# Mutational analysis of a minibinder against a bacterial histidine kinase

The target was a bacterial histidine kinase, possibly a single domain of it.

Target sequence: MLKDLVGDDGRVGRKIAAIERNIDRASRIARELLHFSREKEAALEPISINQVLTSALNLLQHQQLSSIVHLNLRDVPAVMGIPWKLEEVFVNLLMNSLDACGEGNRIEVTTSCAGNRVVVVIADTGHGIDQEQLGKVFDPFFTTREIGKGTGLGLSVCHNIVKQHGGDIELKSSKEKGTQVTVSFPEVADEN

Starting binder: LNIKNLTKMEFDGYRLYMEDADGDEETIDLSDMDEDSPIFKQLRRLMFFIFRLFQRYMAQRAQ

Predicted structure:
Amino acid sequence: MLKDLVGDDGRVGRKIAAIERNIDRASRIARELLHFSREKEAALEPISINQVLTSALNLLQHQQLSSIVHLNLRDVPAVMGIPWKLEEVFVNLLMNSLDACGEGNRIEVTTSCAGNRVVVVIADTGHGIDQEQLGKVFDPFFTTREIGKGTGLGLSVCHNIVKQHGGDIELKSSKEKGTQVTVSFPEVADEN
Amino acid sequence: LNIKNLTKMEFDGYRLYMEDADGDEETIDLSDMDEDSPIFKQLRRLMFFIFRLFQRYMAQRAQ
Repeated sequence: MLKDLVGDDGRVGRKIAAIERNIDRASRIARELLHFSREKEAALEPISINQVLTSALNLLQHQQLSSIVHLNLRDVPAVMGIPWKLEEVFVNLLMNSLDACGEGNRIEVTTSCAGNRVVVVIADTGHGIDQEQLGKVFDPFFTTREIGKGTGLGLSVCHNIVKQHGGDIELKSSKEKGTQVTVSFPEVADEN
Repeated sequence: LNIKNLTKMEFDGYRLYMEDADGDEETIDLSDMDEDSPIFKQLRRLMFFIFRLFQRYMAQRAQ
């Protein structure tokens, strides 16, 4: 229907096709780089989750970042991990929250320790996700079919990386009340 | 363009430029799009993510 209404204007059709090509090209490049990076196994090392979060924030290019993001980073034990992979998780989660927020919304980032686990909570007051969509956000097919709903990575990539680190990721959301993502990792336990 | 053999990448918020080891180049350019459109914002974020993946890939290879 819409295509028929504008099909006689070749300029509009060419611009739509160019946008679609750019989405396809960028998505392919992202998937290939991510796949290639995952094939190289790096050694796990003790890392500071607070430092990784700070690094992730420094990589974001958002003009109002300091007014939107509020940090409550407690002293927490180290986590065994690959720093750049965990950085990618937090960048992705923070960007998802930024995308959900408009003027007057905020994001709170909290780190704490619970039950021998380091816990990271990223909570926003943005538009949220309705209950019917919550079961699908970690589905790889959901992410790849909905180009306009994310960066092409979706939460499924974050889930894979978190699981590779022995962690867990949980999402709680209500439409129009915001979203909370909780990521936890085993603390480094062996000092002996 | 061979993604596995990329040697250079630049991103200025509107254009993502890439070059591989054979000298082949590719550019994704958003400069003719409406900056306020949702699709522009999503593409810009994807391109920023690609740029960060490349930086990490190059740092990893340097070790």

Every structure and binding outcome reported here was predicted by computation, not measured.

## Trial 1

Binder lysine 4 was mutated to glycine and leucine 53 to asparagine. Lys4, in a loop, had touched target Phe36, while helical Leu53 lay against target Ala30, Leu33 and Leu34. The pair was predicted to be damaging. No reliable binding pose emerged, possibly because polar asparagine suited that hydrophobic patch poorly, although the glycine may have contributed.

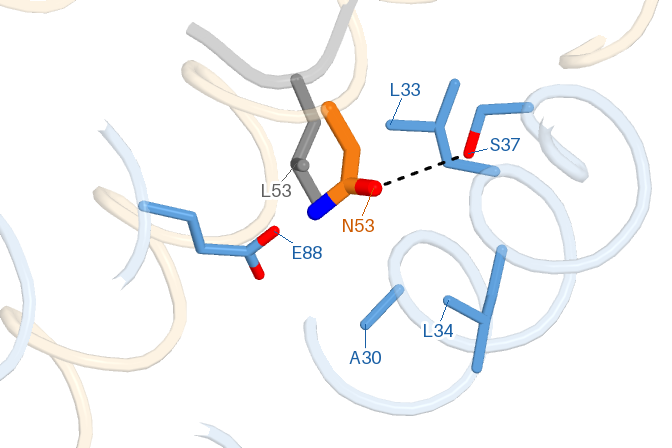
Leucine 53 to asparagine near target Ala30, Leu33 and Leu34, with the old side chain gray, the new one orange and target residues blue. Only one of the repeated predictions is pictured each time, with dashes for its possible hydrogen bonds; the text follows the consensus of the predictions, so the two can differ.

## Trial 2

In the binder helix, arginine 52 was changed to proline and arginine 56 to isoleucine. The arginines had formed salt bridges with target Glu88 and Glu87, respectively, and touched Leu59 and Trp84. The variant scored below the baseline and could not be placed confidently. Proline, which cannot donate a backbone hydrogen bond, may have distorted the helix.

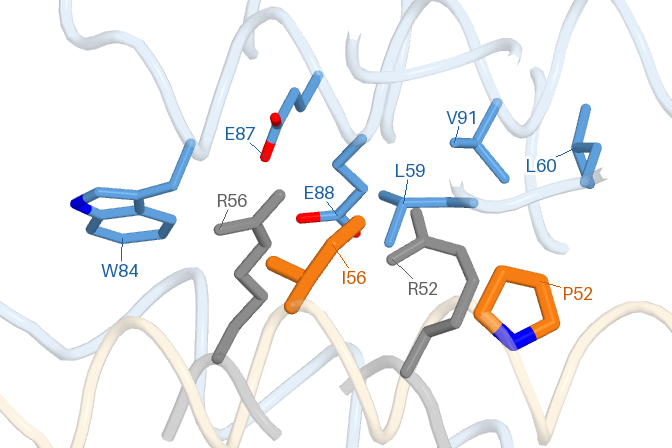
Arginine 52 to proline and arginine 56 to isoleucine near target Trp84, Glu87 and Glu88.

## Trial 3

Binder lysine 4, against target Phe36, was mutated to arginine, and helical glutamine 42, which grazed target Gly148, to asparagine. The changes were predicted to be tolerated, leaving the baseline in place. Arg4 still met Phe36 and Asn42 touched target Gly150, so these conservative replacements apparently preserved the chemistry.

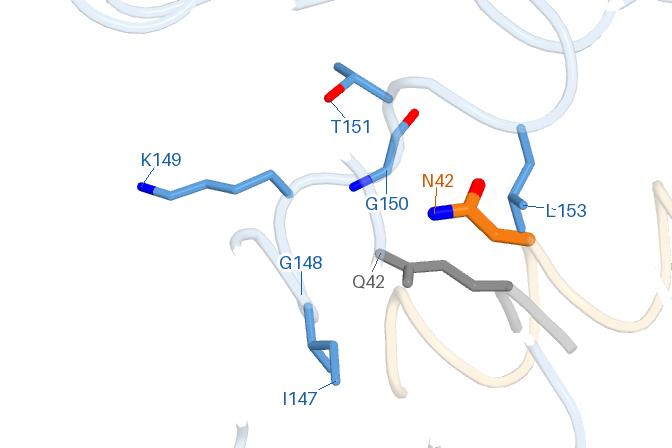
Glutamine 42 to asparagine beside target Gly148 and Gly150.

## Trial 4

Binder arginine 52, which touched target Leu59 and paired with Glu88, was changed to methionine. This mutation outperformed the baseline in silico and was carried forward. Met52 packed against both residues, while binder Arg44 gained a salt bridge to target Asp99, Arg45 reached Asn96 and Phe51 reached Leu59. A flexible, nonpolar side chain probably fitted here better than a charged one, despite the lost salt bridge.

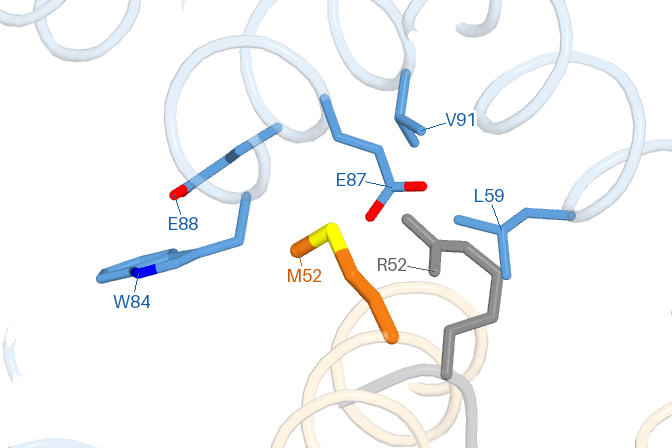
Arginine 52 to methionine near target Leu59, Glu88 and Val91.

## Trial 5

Binder isoleucine 50, on the helix against target Ala26, Ile29 and Ala30, was mutated to arginine. The result fell far below the baseline in silico, with no dependable pose. That small hydrophobic surface probably offered neither room for arginine nor a partner for its charge.

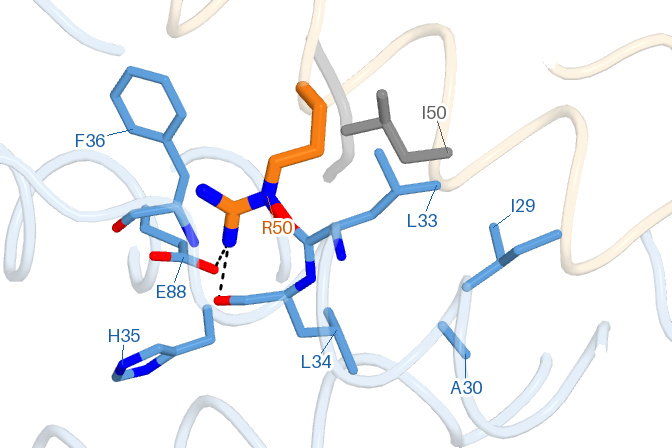
Isoleucine 50 to arginine near target Ile29, Ala30 and Leu33.

## Trial 6

Binder phenylalanine 48, on the helix against target Leu60, Gln63 and Met95, was changed to tyrosine. It scored level with the baseline and was not retained. Tyr48 kept the Leu60 and Met95 contacts and hydrogen-bonded to the Leu60 backbone, while binder Ile39 lost target Ile23. The ring seemed to matter more than the added hydroxyl.

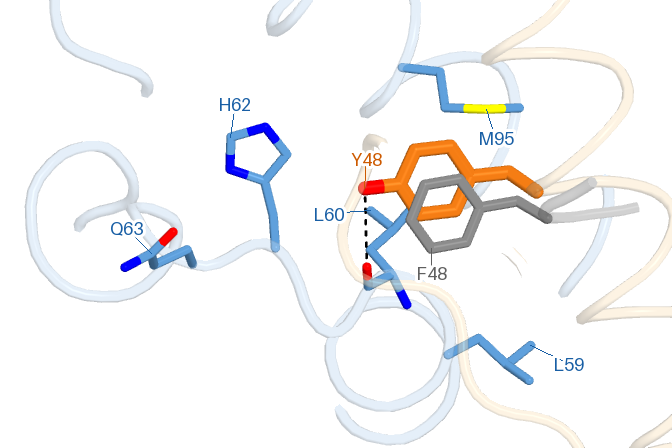
Phenylalanine 48 to tyrosine among target Leu60, Gln63 and Met95.

## Trial 7

In the binder helix, phenylalanine 49 was mutated to valine and glutamine 55 to glutamate. Phe49 had rested on target Glu88, and Gln55 had brushed Leu59. The prediction was strongly damaging. Neither new residue held a stable contact, and binder Arg45 lost its hydrogen bond to the target Met95 backbone. Valine may have been too short, and glutamate may have been repelled by nearby target acids.

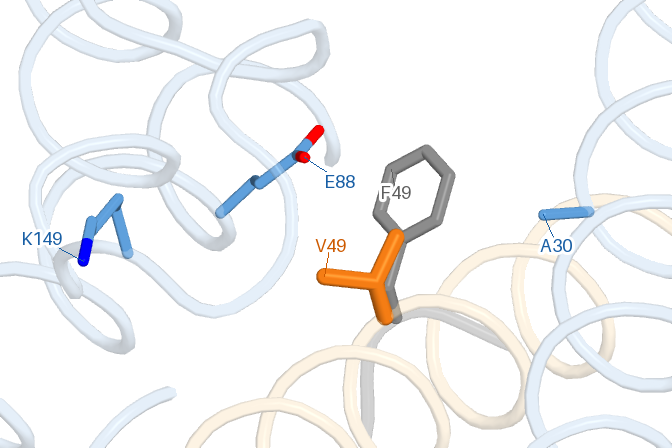
Phenylalanine 49 to valine near target Ala30 and Glu88.

## Trial 8

Binder leucine 46, on the helix against target Ala26, was changed to phenylalanine. The mutation was predicted to be tolerated but was not kept. The ring also covered target Ser27 and Ala30, and binder Asp29 and Arg45 gained contacts. However, binder Ile39 lost target Ile23 and Ile50 lost Ile29, so gains and losses may have cancelled.

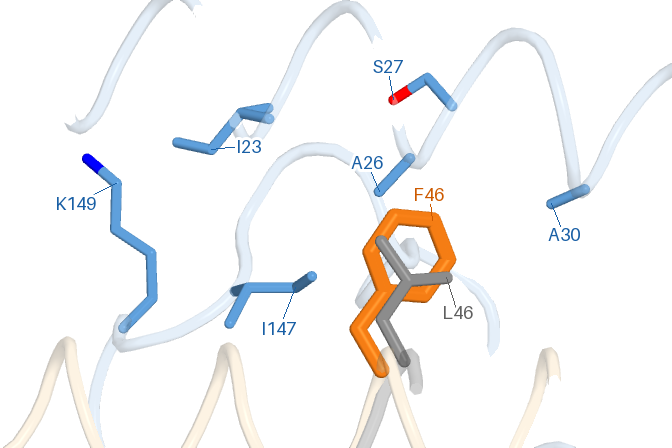
Leucine 46 to phenylalanine against target Ala26, Ser27 and Ala30.

## Trial 9

Binder leucine 43 was mutated to glutamine and arginine 45 to tyrosine, both in the helix. Leu43 had touched target Ile23, while Arg45 hydrogen-bonded to Met95 and Asn96 and formed a salt bridge with Asp99. The pair underperformed severely in silico. Gln43 kept Ile23 and bonded to the target Ile19 backbone, and Tyr45 kept Met95 and bonded to Asn92. Losing the link to Asp99 or placing a polar group against Ile23 could explain the decline.

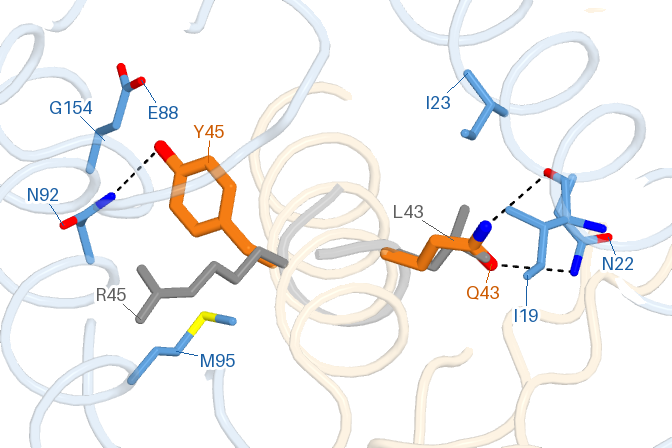
Leucine 43 to glutamine and arginine 45 to tyrosine near target Ile23, Asn92 and Met95.

## Trial 10

Binder phenylalanine 48, against target Leu60, Gln63 and Met95, was changed to tyrosine, and glutamine 55, at the edge of target Leu59, to arginine. The combination was predicted to be advantageous and became the baseline. Tyr48 hydrogen-bonded to Gln63. Arg55 packed against Leu59, hydrogen-bonded to target Ser55 and formed a salt bridge with Glu87. Because tyrosine alone had been neutral, the gain probably came from the arginine, alone or together with Tyr48.

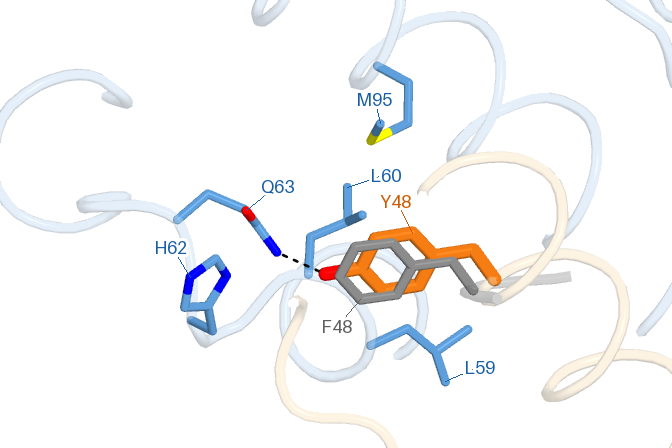
Phenylalanine 48 to tyrosine near target Leu60, Gln63 and Met95.

## Trial 11

Binder aspartate 12, a loop residue in marginal contact with target His62, was mutated to leucine. The variant scored far below the baseline. Leu12 touched target Gln61, binder Tyr48 moved from Leu60 toward Glu88 and Val91, and Arg45 lost its bond to the Met95 backbone. The local contact did not explain so large an effect; aspartate may have supported the loop's shape.

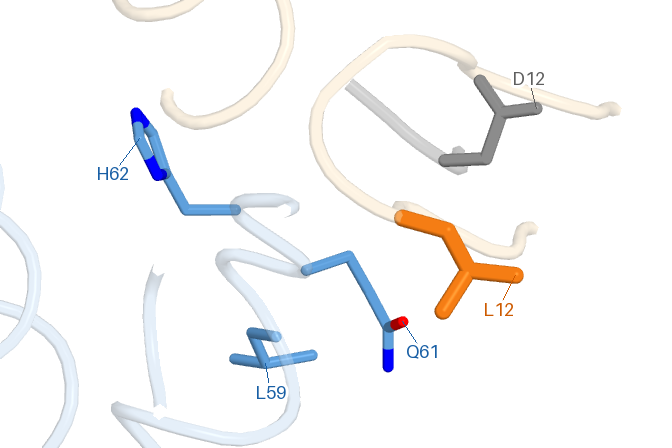
Aspartate 12 to leucine beside target Gln61 and His62.

## Trial 12

Binder isoleucine 3 was changed to valine and phenylalanine 51 to leucine. Ile3, in a loop, had touched target Ile29, Glu32, Leu33 and Phe36, and helical Phe51 had touched Leu59. The pair scored above the baseline and was carried forward. Val3 kept those partners except Ile29, Leu51 stayed on Leu59, and binder Met47 and Ile50 lost contacts. These changes did not account for the gain, and neither mutation was tested alone.

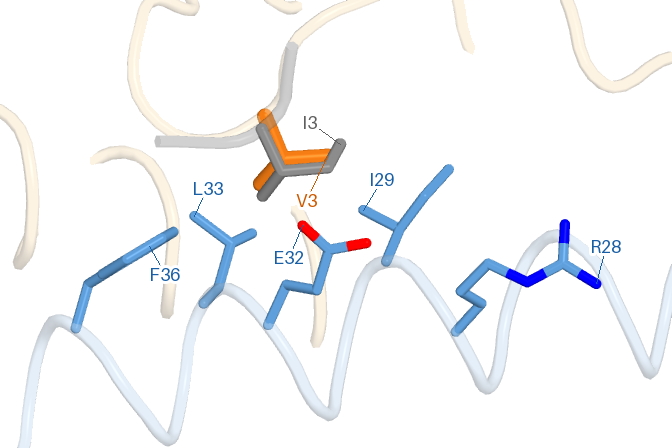
Isoleucine 3 to valine near target Glu32, Leu33 and Phe36.

## Trial 13

Binder aspartate 29 was mutated to glutamate and tyrosine 48 to lysine. Asp29, on a strand, had bonded through its backbone to target Asn22, while Tyr48 lay among Leu59, Leu60, Gln63 and Met95. The mutations were predicted to be highly damaging. Glu29 kept the backbone bond, but Lys48 left the aromatic site to pair with target Asp99, and binder Arg44 lost both Asp99 and Gln63. The new salt bridge probably could not compensate for the missing ring.

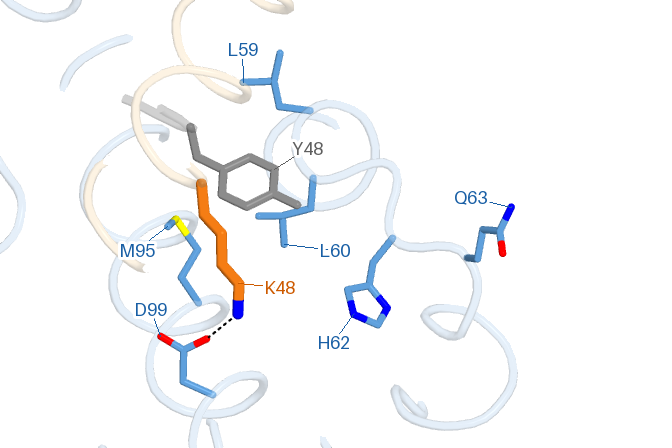
Tyrosine 48 to lysine near target Leu60, Met95 and Asp99.

## Trial 14

In the binder helix, leucine 53 was changed to glycine and tyrosine 57 to phenylalanine. Leu53 had covered target Ala30, Leu33 and Leu34, and Tyr57 had touched Leu33 and Phe36. In silico, the variant underperformed by a wide margin. Phe57 kept its partners, whereas Gly53 only skimmed target Leu33 and Ser37. Glycine was the likelier cause, since it removes hydrophobic bulk and destabilizes helices.

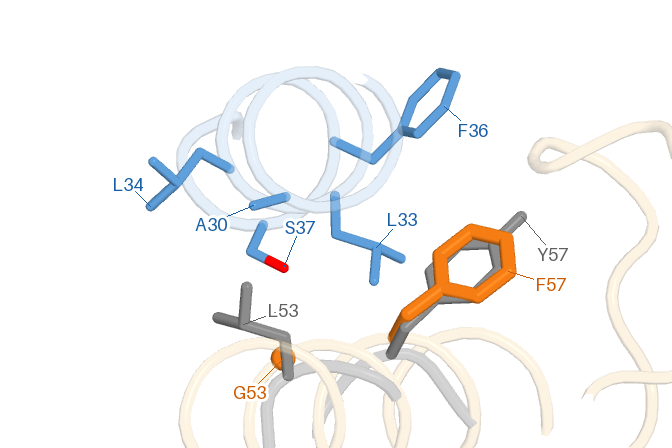
Leucine 53 to glycine and tyrosine 57 to phenylalanine near target Leu33, Leu34 and Phe36.

## Trial 15

Binder isoleucine 28, on a strand against target Asn22, Arg25 and Ala26, was mutated to tyrosine, and arginine 56, against target Trp84, to methionine. These mutations scored below the baseline. Met56 kept Trp84 and added target Ser37, and Tyr28 hydrogen-bonded to Arg25 and touched Ile29. However, binder Thr27 and Asp29 lost their backbone bonds to Arg25 and Asn22, suggesting that the bulky ring displaced the strand.

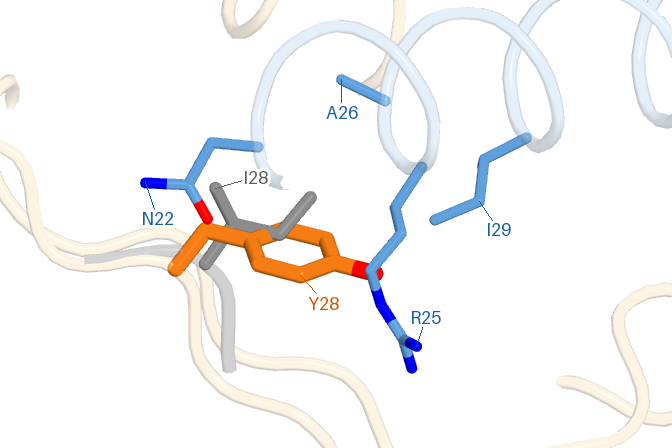
Isoleucine 28 to tyrosine near target Asn22, Arg25 and Ile29.

## Trial 16

Binder methionine 33, in a loop against target Ile19, was changed to lysine, and leucine 51, against target Leu59, to tyrosine. The design underperformed the baseline in silico. Tyr51 stayed on Leu59, but Lys33 found no lasting partner. Despite new packing elsewhere, binder Asp29 and Leu30 lost target Asn22, and Arg44 lost its Asp99 salt bridge. Replacing a hydrophobic contact with a charge may have loosened the loop.

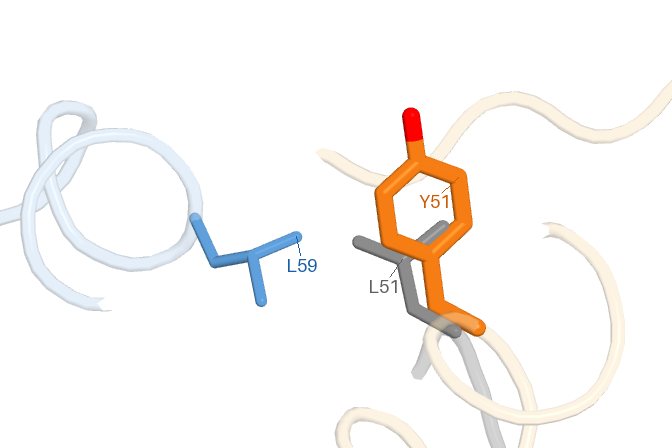
Leucine 51 to tyrosine beside target Leu59.

## Trial 17

In the binder helix, glutamine 42 was mutated to leucine and arginine 45 to histidine. Gln42 had no stable contact, whereas Arg45 engaged target Met95, Asn96 and Asp99. The pair was predicted to be tolerated, and the baseline stood. Leu42 brushed target Ile147 and Leu153. His45 packed against Met95 and Leu153 and hydrogen-bonded to Asp99, which binder Lys41 also reached. Continued polar contact with Asp99 may have offset the lost salt bridge.

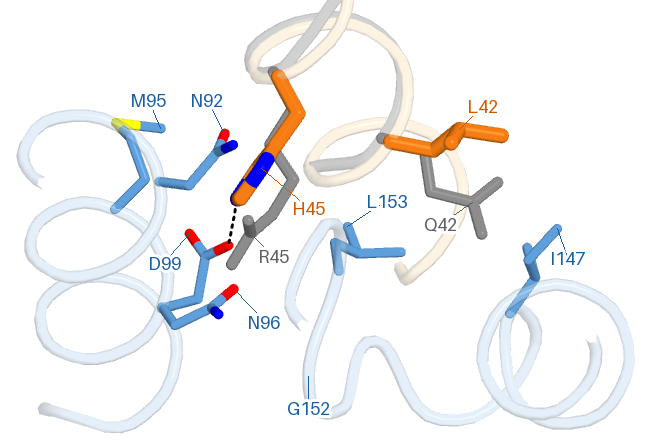
Glutamine 42 to leucine and arginine 45 to histidine near target Met95, Asp99 and Leu153.

## Trial 18

Binder tyrosine 48, among target Leu59, Leu60, Gln63 and Met95, was changed to asparagine, and helical glutamine 60, against target Ser37, also to asparagine. The variant scored far below the baseline. Asn48 only grazed target Gln61 and Met95, and Asn60 grazed Lys40. Binder Arg44 lost Gln63 and Asp99, and Arg45 lost its Met95 backbone bond. As in trial 13, removal of the ring was the more plausible cause.

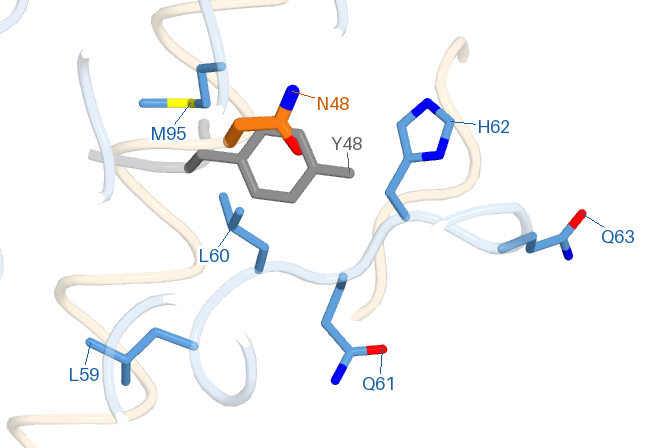
Tyrosine 48 to asparagine near target Leu60, Gln63 and Met95.

## Final design

The best design came from trial 12. It combined isoleucine 3 to valine, phenylalanine 48 to tyrosine, phenylalanine 51 to leucine, arginine 52 to methionine and glutamine 55 to arginine. It scored far above the starting binder in silico, with a confidently predicted interface.

Final binder: LNVKNLTKMEFDGYRLYMEDADGDEETIDLSDMDEDSPIFKQLRRLMYFILMLFRRYMAQRAQ

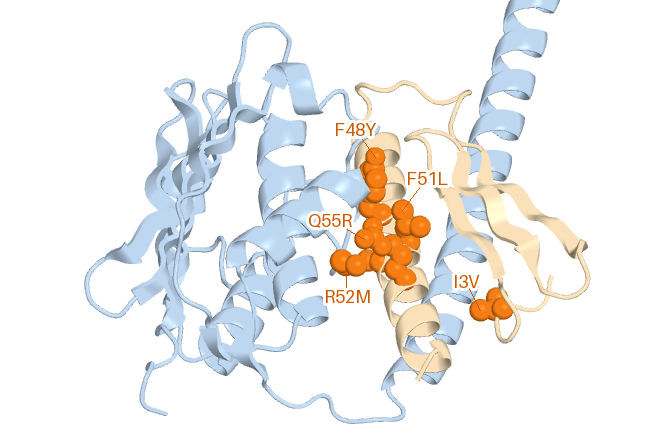
The final complex, with the target pale blue, the binder pale orange and side chains that differ from the start as orange spheres.

The predictions favored hydrophobic binder residues along the target helix running from Ile19 to Phe36, notably Ile50 and Leu53, with leucine or phenylalanine at position 46. Near target Leu59, Leu60 and Met95, they favored an aromatic ring at binder position 48 and methionine at 52. Useful polar contacts appeared to be binder Arg55 with target Glu87, and Arg44 and a hydrogen-bond donor at 45 with target Asp99. The binder strand's backbone bonds to target Asn22 and Arg25 also seemed worth preserving.

The predictions disfavored arginine at binder position 50 and leucine in place of Asp12. Evidence from paired mutations also argued against proline or glycine in the helix, polar or charged replacements at 33, 43 and 53, losing the ring at 48 or 49, a bulky residue at 28 and an acid at 55.